Changing a nanobody against a YkgJ family protein

The target is a bacterial YkgJ family cysteine cluster protein: MEPWYREGLRFECLRCGNCCSGRPGHVWVTDGEIKTIADYLEIPEPEFRERYVIRVGEGGMSLAERFNHDCIFFNRTHGCVIYPVRPRQCRTWPFWRAVLLAPEIWDEMARSCPGIGRGRTYRLEEIEALADSA

The starting nanobody, numbered sequentially along its chain: QVQLQESGGGLVQPGGSLRLSCAASGSTVRIAIVGWYRQAPGKQREPVAISQKGVPIEYAEPVKGRFTISRDNAQNKVYLQMNSLKPEDTAVYYCWLIALRTLEESWGQGTQVTVSS

Predicted structure:
Amino acid sequence: MEPWYREGLRFECLRCGNCCSGRPGHVWVTDGEIKTIADYLEIPEPEFRERYVIRVGEGGMSLAERFNHDCIFFNRTHGCVIYPVRPRQCRTWPFWRAVLLAPEIWDEMARSCPGIGRGRTYRLEEIEALADSA
Amino acid sequence: QVQLQESGGGLVQPGGSLRLSCAASGSTVRIAIVGWYRQAPGKQREPVAISQKGVPIEYAEPVKGRFTISRDNAQNKVYLQMNSLKPEDTAVYYCWLIALRTLEESWGQGTQVTVSS
Repeated sequence: MEPWYREGLRFECLRCGNCCSGRPGHVWVTDGEIKTIADYLEIPEPEFRERYVIRVGEGGMSLAERFNHDCIFFNRTHGCVIYPVRPRQCRTWPFWRAVLLAPEIWDEMARSCPGIGRGRTYRLEEIEALADSA
Repeated sequence: QVQLQESGGGLVQPGGSLRLSCAASGSTVRIAIVGWYRQAPGKQREPVAISQKGVPIEYAEPVKGRFTISRDNAQNKVYLQMNSLKPEDTAVYYCWLIALRTLEESWGQGTQVTVSS
């Protein structure tokens, strides 16, 4: 009954931007995260919501995307310009329950995220905490 | 629009030092990210030192311990202190920033640094 990743998994964010660019997707944000990011950028919260947040479906809120589907906060020269305050979805990657379902899924994600399989080893209890918070 | 002007480049012998300066003008915008990039002949432009609000300063491996980025917020200037210079540090050095509120990216015109005996 132990997870296939019981010995831990290696990860290091290389800030490559692949998760922030190139494909349609949503970076879900809460009201609290919106406030945190707006404060970091020193933008009044109503202005931040108007410029950088979109509503999706029945009440979801996502960070906006550029026309090319890049996250609005992705800069091609540097990477994520809000990295220290990035939403939980971005902060917990790649330790999402869907990615952890099987080693084959984990290995597939390594094709687009070069940080998978690099860096320090996250222990089982660390992985579970990130997956629960994601 | 923030305007950036680099200065302090020049010819220096190996082992020498230079201090690059970058003056930001145009408006009194706060800086979210500021850094120095360099481009050697025939090479791609690469980051040298990056300072981002809320992030420890990042240095490229070849310059760690030799280069130091710093700011003078009162004068709206950014510096790159370059010590123990080597011929491989020869490049055009560019100041670069992203403004805090607008997220506008700005580049300087570059200043040449040549390390040669």

All structures and binding effects here, however plausible, are computed predictions rather than measurements.

The first mutant pairs W96E with L100W in CDR3, and the pair weakens predicted affinity. The binder's W96 lies against target T77 and H78, whereas glutamate hydrogen-bonds to H78 and leaves T77. At binder position 100, tryptophan trades target L41 and E42 for I43, E47 and the Y52 side chain, which its backbone hydrogen-bonds. The binder's E58 also loses its salt bridge to target R15. Either change could be responsible, and the starting design remains the running best.

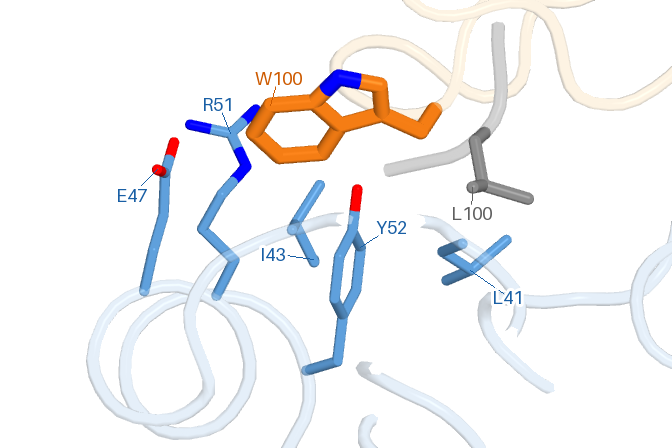
L100W near target L41, I43 and E47, with the old binder laid onto the new pose, the old side chain gray, the new one orange and target residues blue. The close-ups each come from a single predicted structure, whose polar contacts are dashed; the discussion ignores those that don't recur across predictions.

Carrying I33F in CDR1, the binder is predicted to hold the target far more weakly than the running best. Phenylalanine meets the same target residues as isoleucine, H78 and V81, but the binder's Q52 and E105 lose hydrogen bonds to target H78 and N75. I suspect the ring is too bulky here and displaces its neighbors.

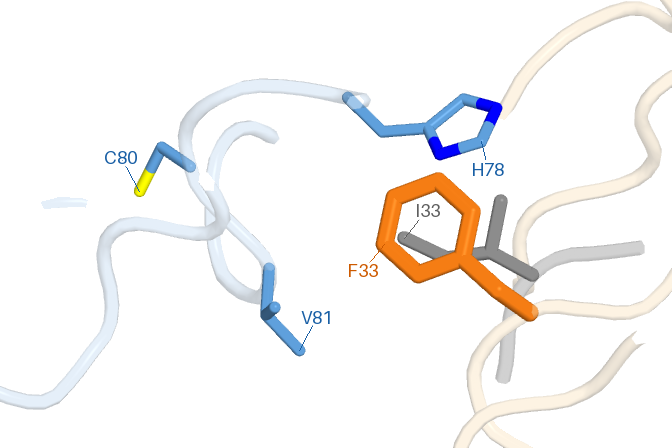
I33F beside target H78, C80 and V81.

Next come I33P and, in CDR2, V55M, giving a tighter binder in the prediction. Proline gives up target V81 and only grazes H78, while the binder's Q52 and I98 settle against that histidine. Methionine keeps valine's contact with target P84 and reaches Y83 too, a plausible gain for a long, flexible hydrophobic side chain. The credit cannot be divided, and both changes enter the running best.

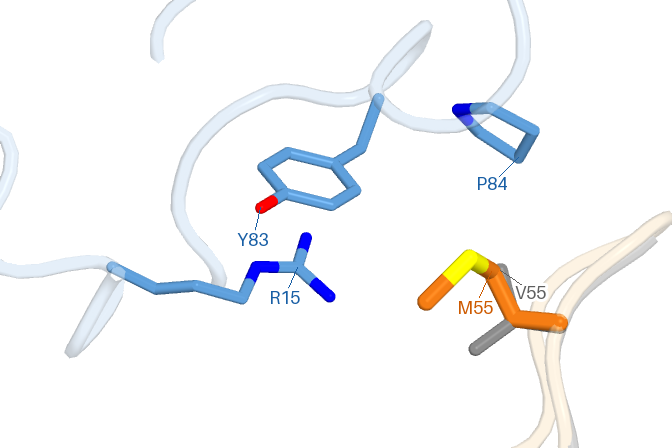
V55M with target R15, Y83 and P84.

I98F with E105Q, both in CDR3, is probably neutral for predicted binding. Phenylalanine keeps isoleucine's contacts with target N75 and V81 but drops H78. Glutamine preserves the hydrogen bond to target T77 and adds one to N75, which suggests these uncharged partners do not need a charge opposite them. Neither change is kept.

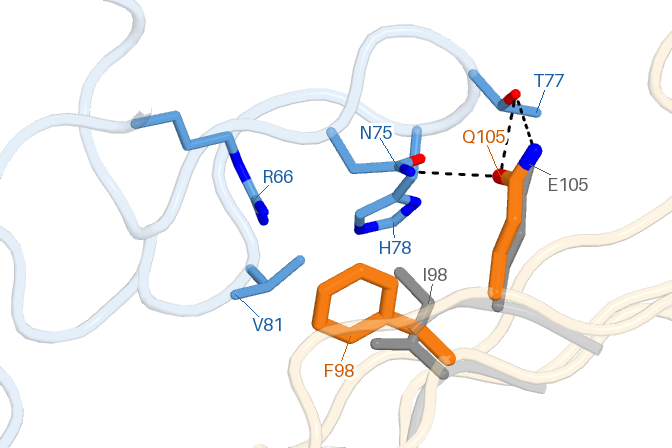
I98F and E105Q near target N75, T77, H78 and V81.

The mutant with K53G in CDR2 and L103D in CDR3 shows greatly reduced predicted binding. In the running best, K53 lies along target Y40, hydrogen-bonds with it and forms a salt bridge to E42, while the binder's L103 sits among target Y52, I72 and F73. The mutant cannot be placed reliably, so its contacts are unknown. A carboxylate in that hydrophobic patch should be costly, though glycine may also loosen CDR2.

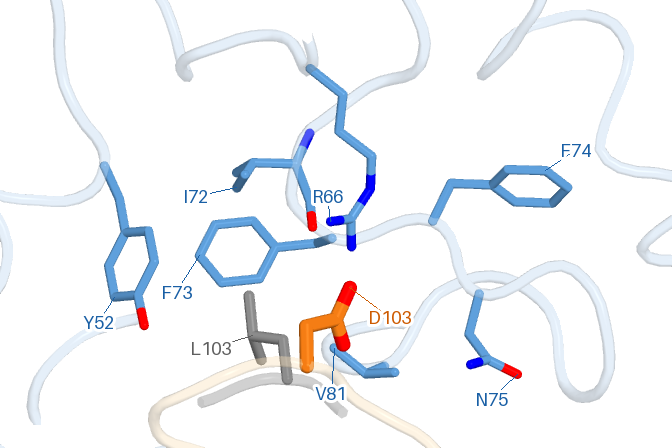
L103D, laid onto the earlier design's pose, among target Y52, I72 and F73.

The change Q52P in CDR2 lowers predicted affinity. The binder's glutamine hydrogen-bonds to target H78 and to the backbone of C80 and V81. Proline still touches H78 but has no polar side chain, and losing those bonds is the likely cost.

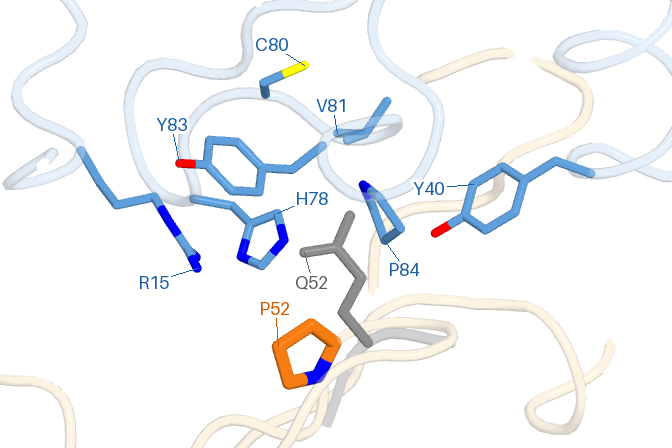
Q52P facing target H78, C80 and V81.

With I31F in CDR1 and K53P, the modelled interaction is far weaker than that of the running best. Phenylalanine rests against target E42, as isoleucine does. Proline keeps a backbone hydrogen bond to target Y40 but sheds lysine's other contacts, including the salt bridge to E42. The binder's R30 loses its bridge to E42 as well, and framework W107 leaves target T77. This mutant alone cannot tell us which change does the damage.

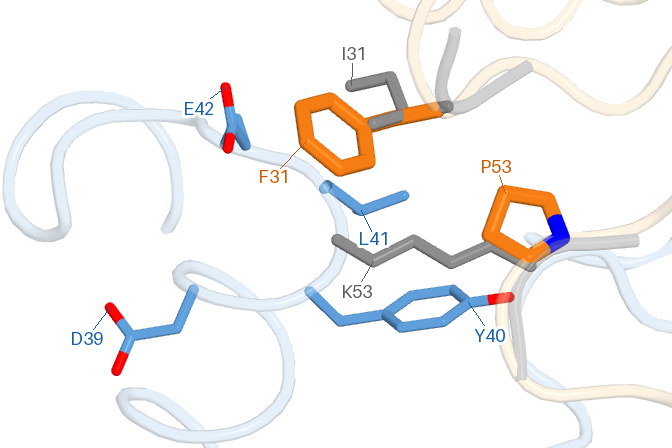
K53P and I31F near target Y40, L41 and E42.

Here the changes are Q52E and, in CDR3, T102Y, and the binder is predicted to be about as tight as the running best. Glutamate keeps the hydrogen bond to target H78 but loses those to the C80 and V81 backbone. It forms a salt bridge with target R15, while the binder's E58 loses its own. Tyrosine lies against target R51, which threonine only brushes. Gains and losses seem to cancel, and the pair is set aside.

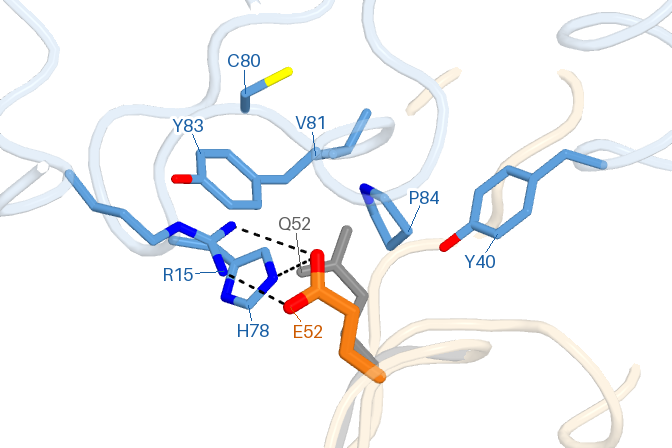
Q52E with target R15, H78, C80 and V81.

E105Y is probably a much worse binder, going by the prediction. Tyrosine leans on target T77 in place of glutamate's hydrogen bond, and the binder's W96 and W107 both lose contact with that threonine. The ring appears to crowd a spot better suited to a slimmer polar side chain.

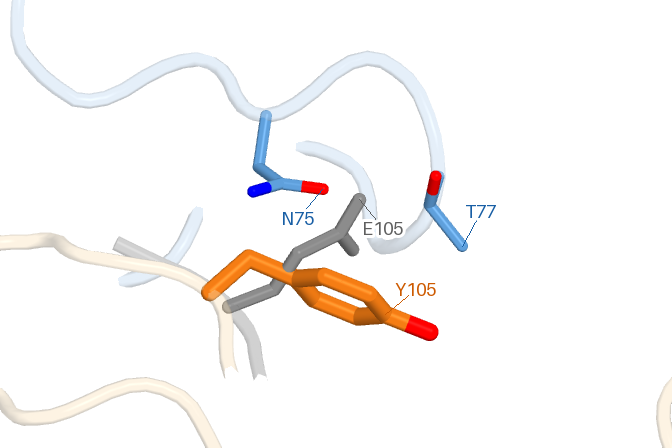
E105Y beside target N75 and T77.

The mutant combining I31G with I50T in CDR2 shows essentially unchanged predicted binding. Glycine gives up the contact with target E42, and threonine loses a glancing one with H78, while the binder's E105 regains its hydrogen bond to target N75. Neither isoleucine looks essential, but the running best retains both.

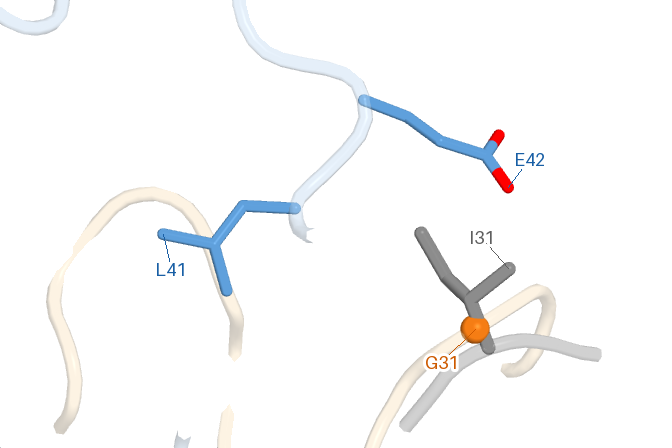
I31G near target L41 and E42.

Together, P33V and the CDR2 change I57L improve predicted affinity. Valine sits properly against target H78, where proline only grazes it, and position 57 makes no lasting target contact with either residue. The binder's L100 regains target E42 and its E105 regains N75, although a few other contacts lapse. A compact branched side chain at 33 is the more obvious explanation, but an indirect effect of L57 is possible. Both join the running best.

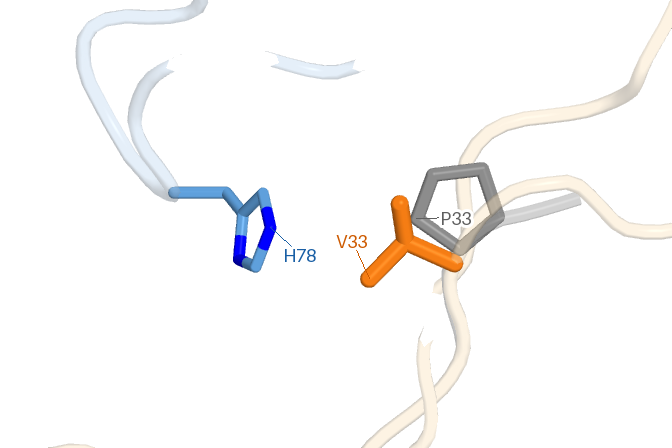
P33V next to target H78.

Carrying R30Y in CDR1, the binder roughly matches the running best in predicted strength. Arginine's salt bridge to target E42 gives way to a slight touch from tyrosine. The binder's R101 meanwhile leaves target E47 and engages E42, perhaps compensating. R30 stays.

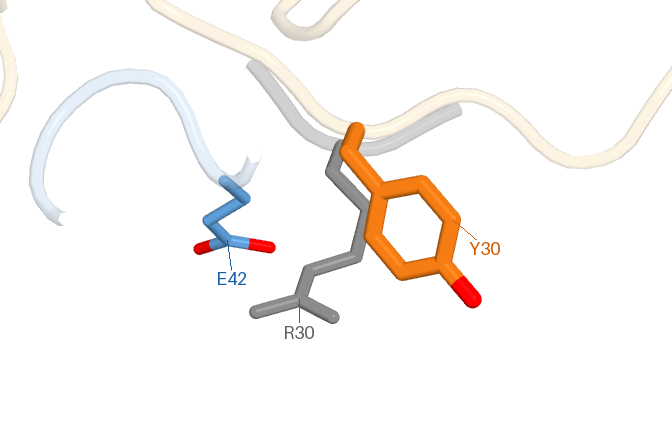
R30Y beside target E42.

Now M55V is tested with R101G in CDR3, and the result is a looser binder in the model. Valine keeps target P84 but loses Y83. Glycine loses arginine's salt bridge to target E47, and its backbone hydrogen bond moves from target L41 to Y52. Both changes remove contacts made by long side chains, so either could account for the decline.

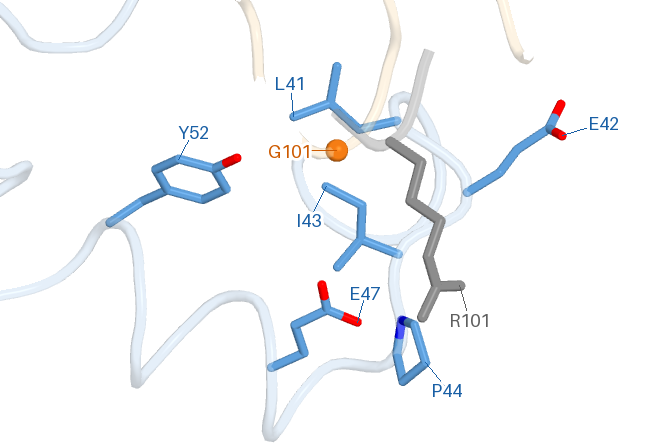
R101G near target L41, E42, E47 and Y52.

K53P on its own is probably a better binder, as computed, and becomes the running best. The salt bridge from lysine to target E42 disappears, but proline rests against target Y40 and keeps the backbone hydrogen bond to it. The binder's Q52 and L100 now reach Y40 too, and its R101 trades target E47 for E42. Proline may steady the loop in a shape that suits this tyrosine. That casts suspicion on I31F in the earlier pairing, although positions 33 and 57 have also changed since.

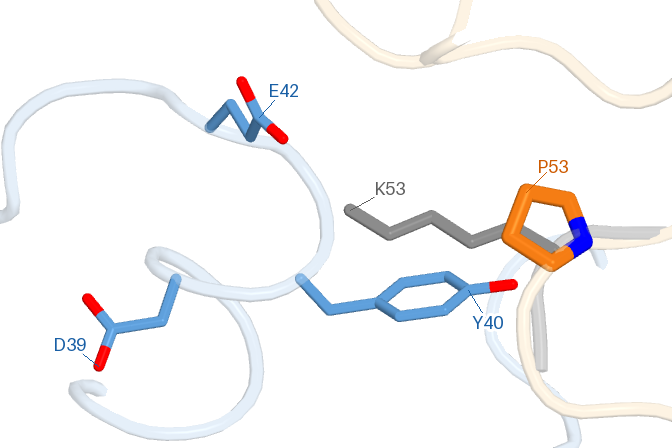
K53P with target D39, Y40 and E42.

The L100M mutant shows reduced predicted binding. Leucine touches both Y40 and L41 of the target, and methionine only L41. The binder's Q52 loses its hydrogen bond to Y40, and its R101 lets go of target E42. Leucine's branched shape seems to matter beyond simple hydrophobicity.

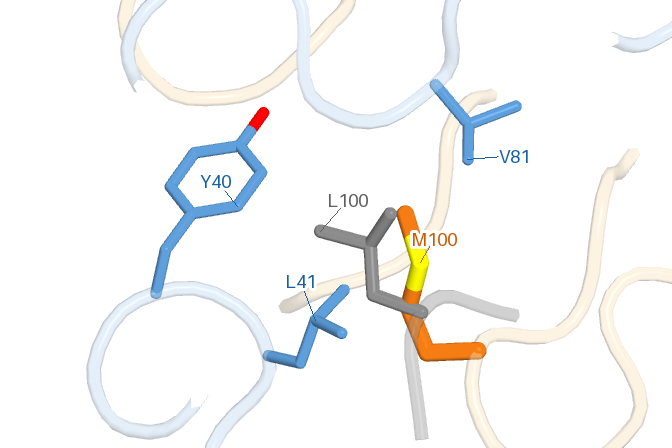
L100M beside target Y40, L41 and V81.

L100K together with E105Q weakens predicted affinity. Lysine leaves target Y40 and only skims L41, I43 and Y52, while the binder's Q52 again loses Y40 and its R101 swings from target E42 to E47. Glutamine keeps glutamate's hydrogen bonds to target N75 and T77, so I suspect the lysine, a charge on a largely hydrophobic surface.

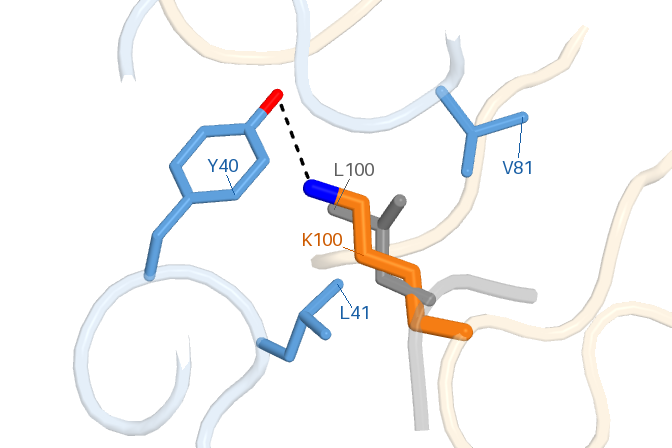
L100K near target Y40, L41 and V81.

With L103I, the predicted interaction is about as strong as that of the running best. Isoleucine keeps target Y52 and F73 and adds I72, with no evident benefit. The patch seems to accept either branched hydrophobic residue, and leucine stays.

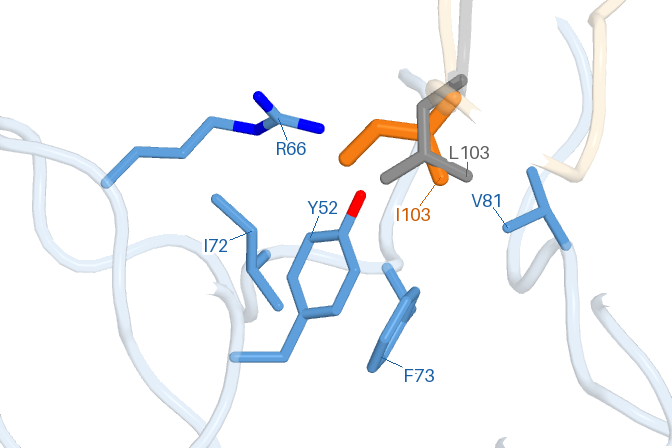
L103I among target Y52, I72 and F73.

The best design overall carries I33V, K53P, V55M and I57L. It is predicted to bind far better than the start, with a confidently modelled interface.

Its sequence is: QVQLQESGGGLVQPGGSLRLSCAASGSTVRIAVVGWYRQAPGKQREPVAISQPGMPLEYAEPVKGRFTISRDNAQNKVYLQMNSLKPEDTAVYYCWLIALRTLEESWGQGTQVTVSS

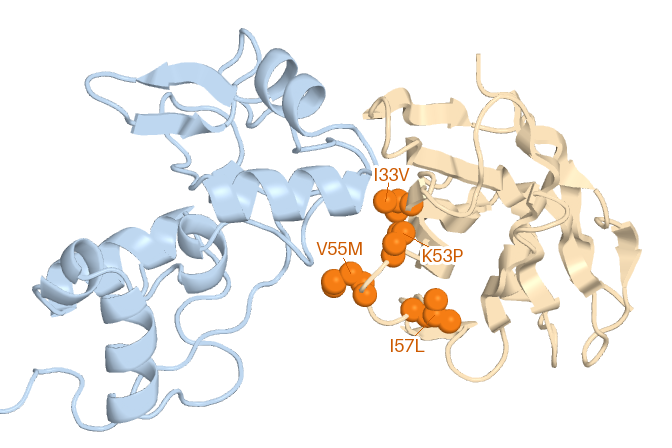
The final complex, with the target pale blue, the binder pale orange and the side chains that differ from the start as orange spheres.

The predictions favor a binder that gathers around target Y40 and L41, with proline at 53, leucine at 100 and a side chain at 52 able to hydrogen-bond to target H78. Glutamine there also reaches Y40 and the C80 and V81 backbone. They favor a compact residue such as valine at 33 against target H78, methionine at 55 over target Y83 and P84, and leucine or isoleucine at 103 against target Y52 and F73. At target N75 and T77 they favor glutamate or glutamine at 105, with the binder's W96 and W107 left in contact with T77. Arginine at 101 suits the acidic stretch around target E42, while the salt bridge from the binder's R30 appears replaceable.

The clearest things to avoid, on these predictions, are aromatic rings at binder positions 33 and 105, proline at 52 and methionine at 100. Phenylalanine at 31, tryptophan or lysine at 100, glutamate at 96, glycine at 53 or 101 and aspartate at 103 are also suspect, though each is seen only alongside another change.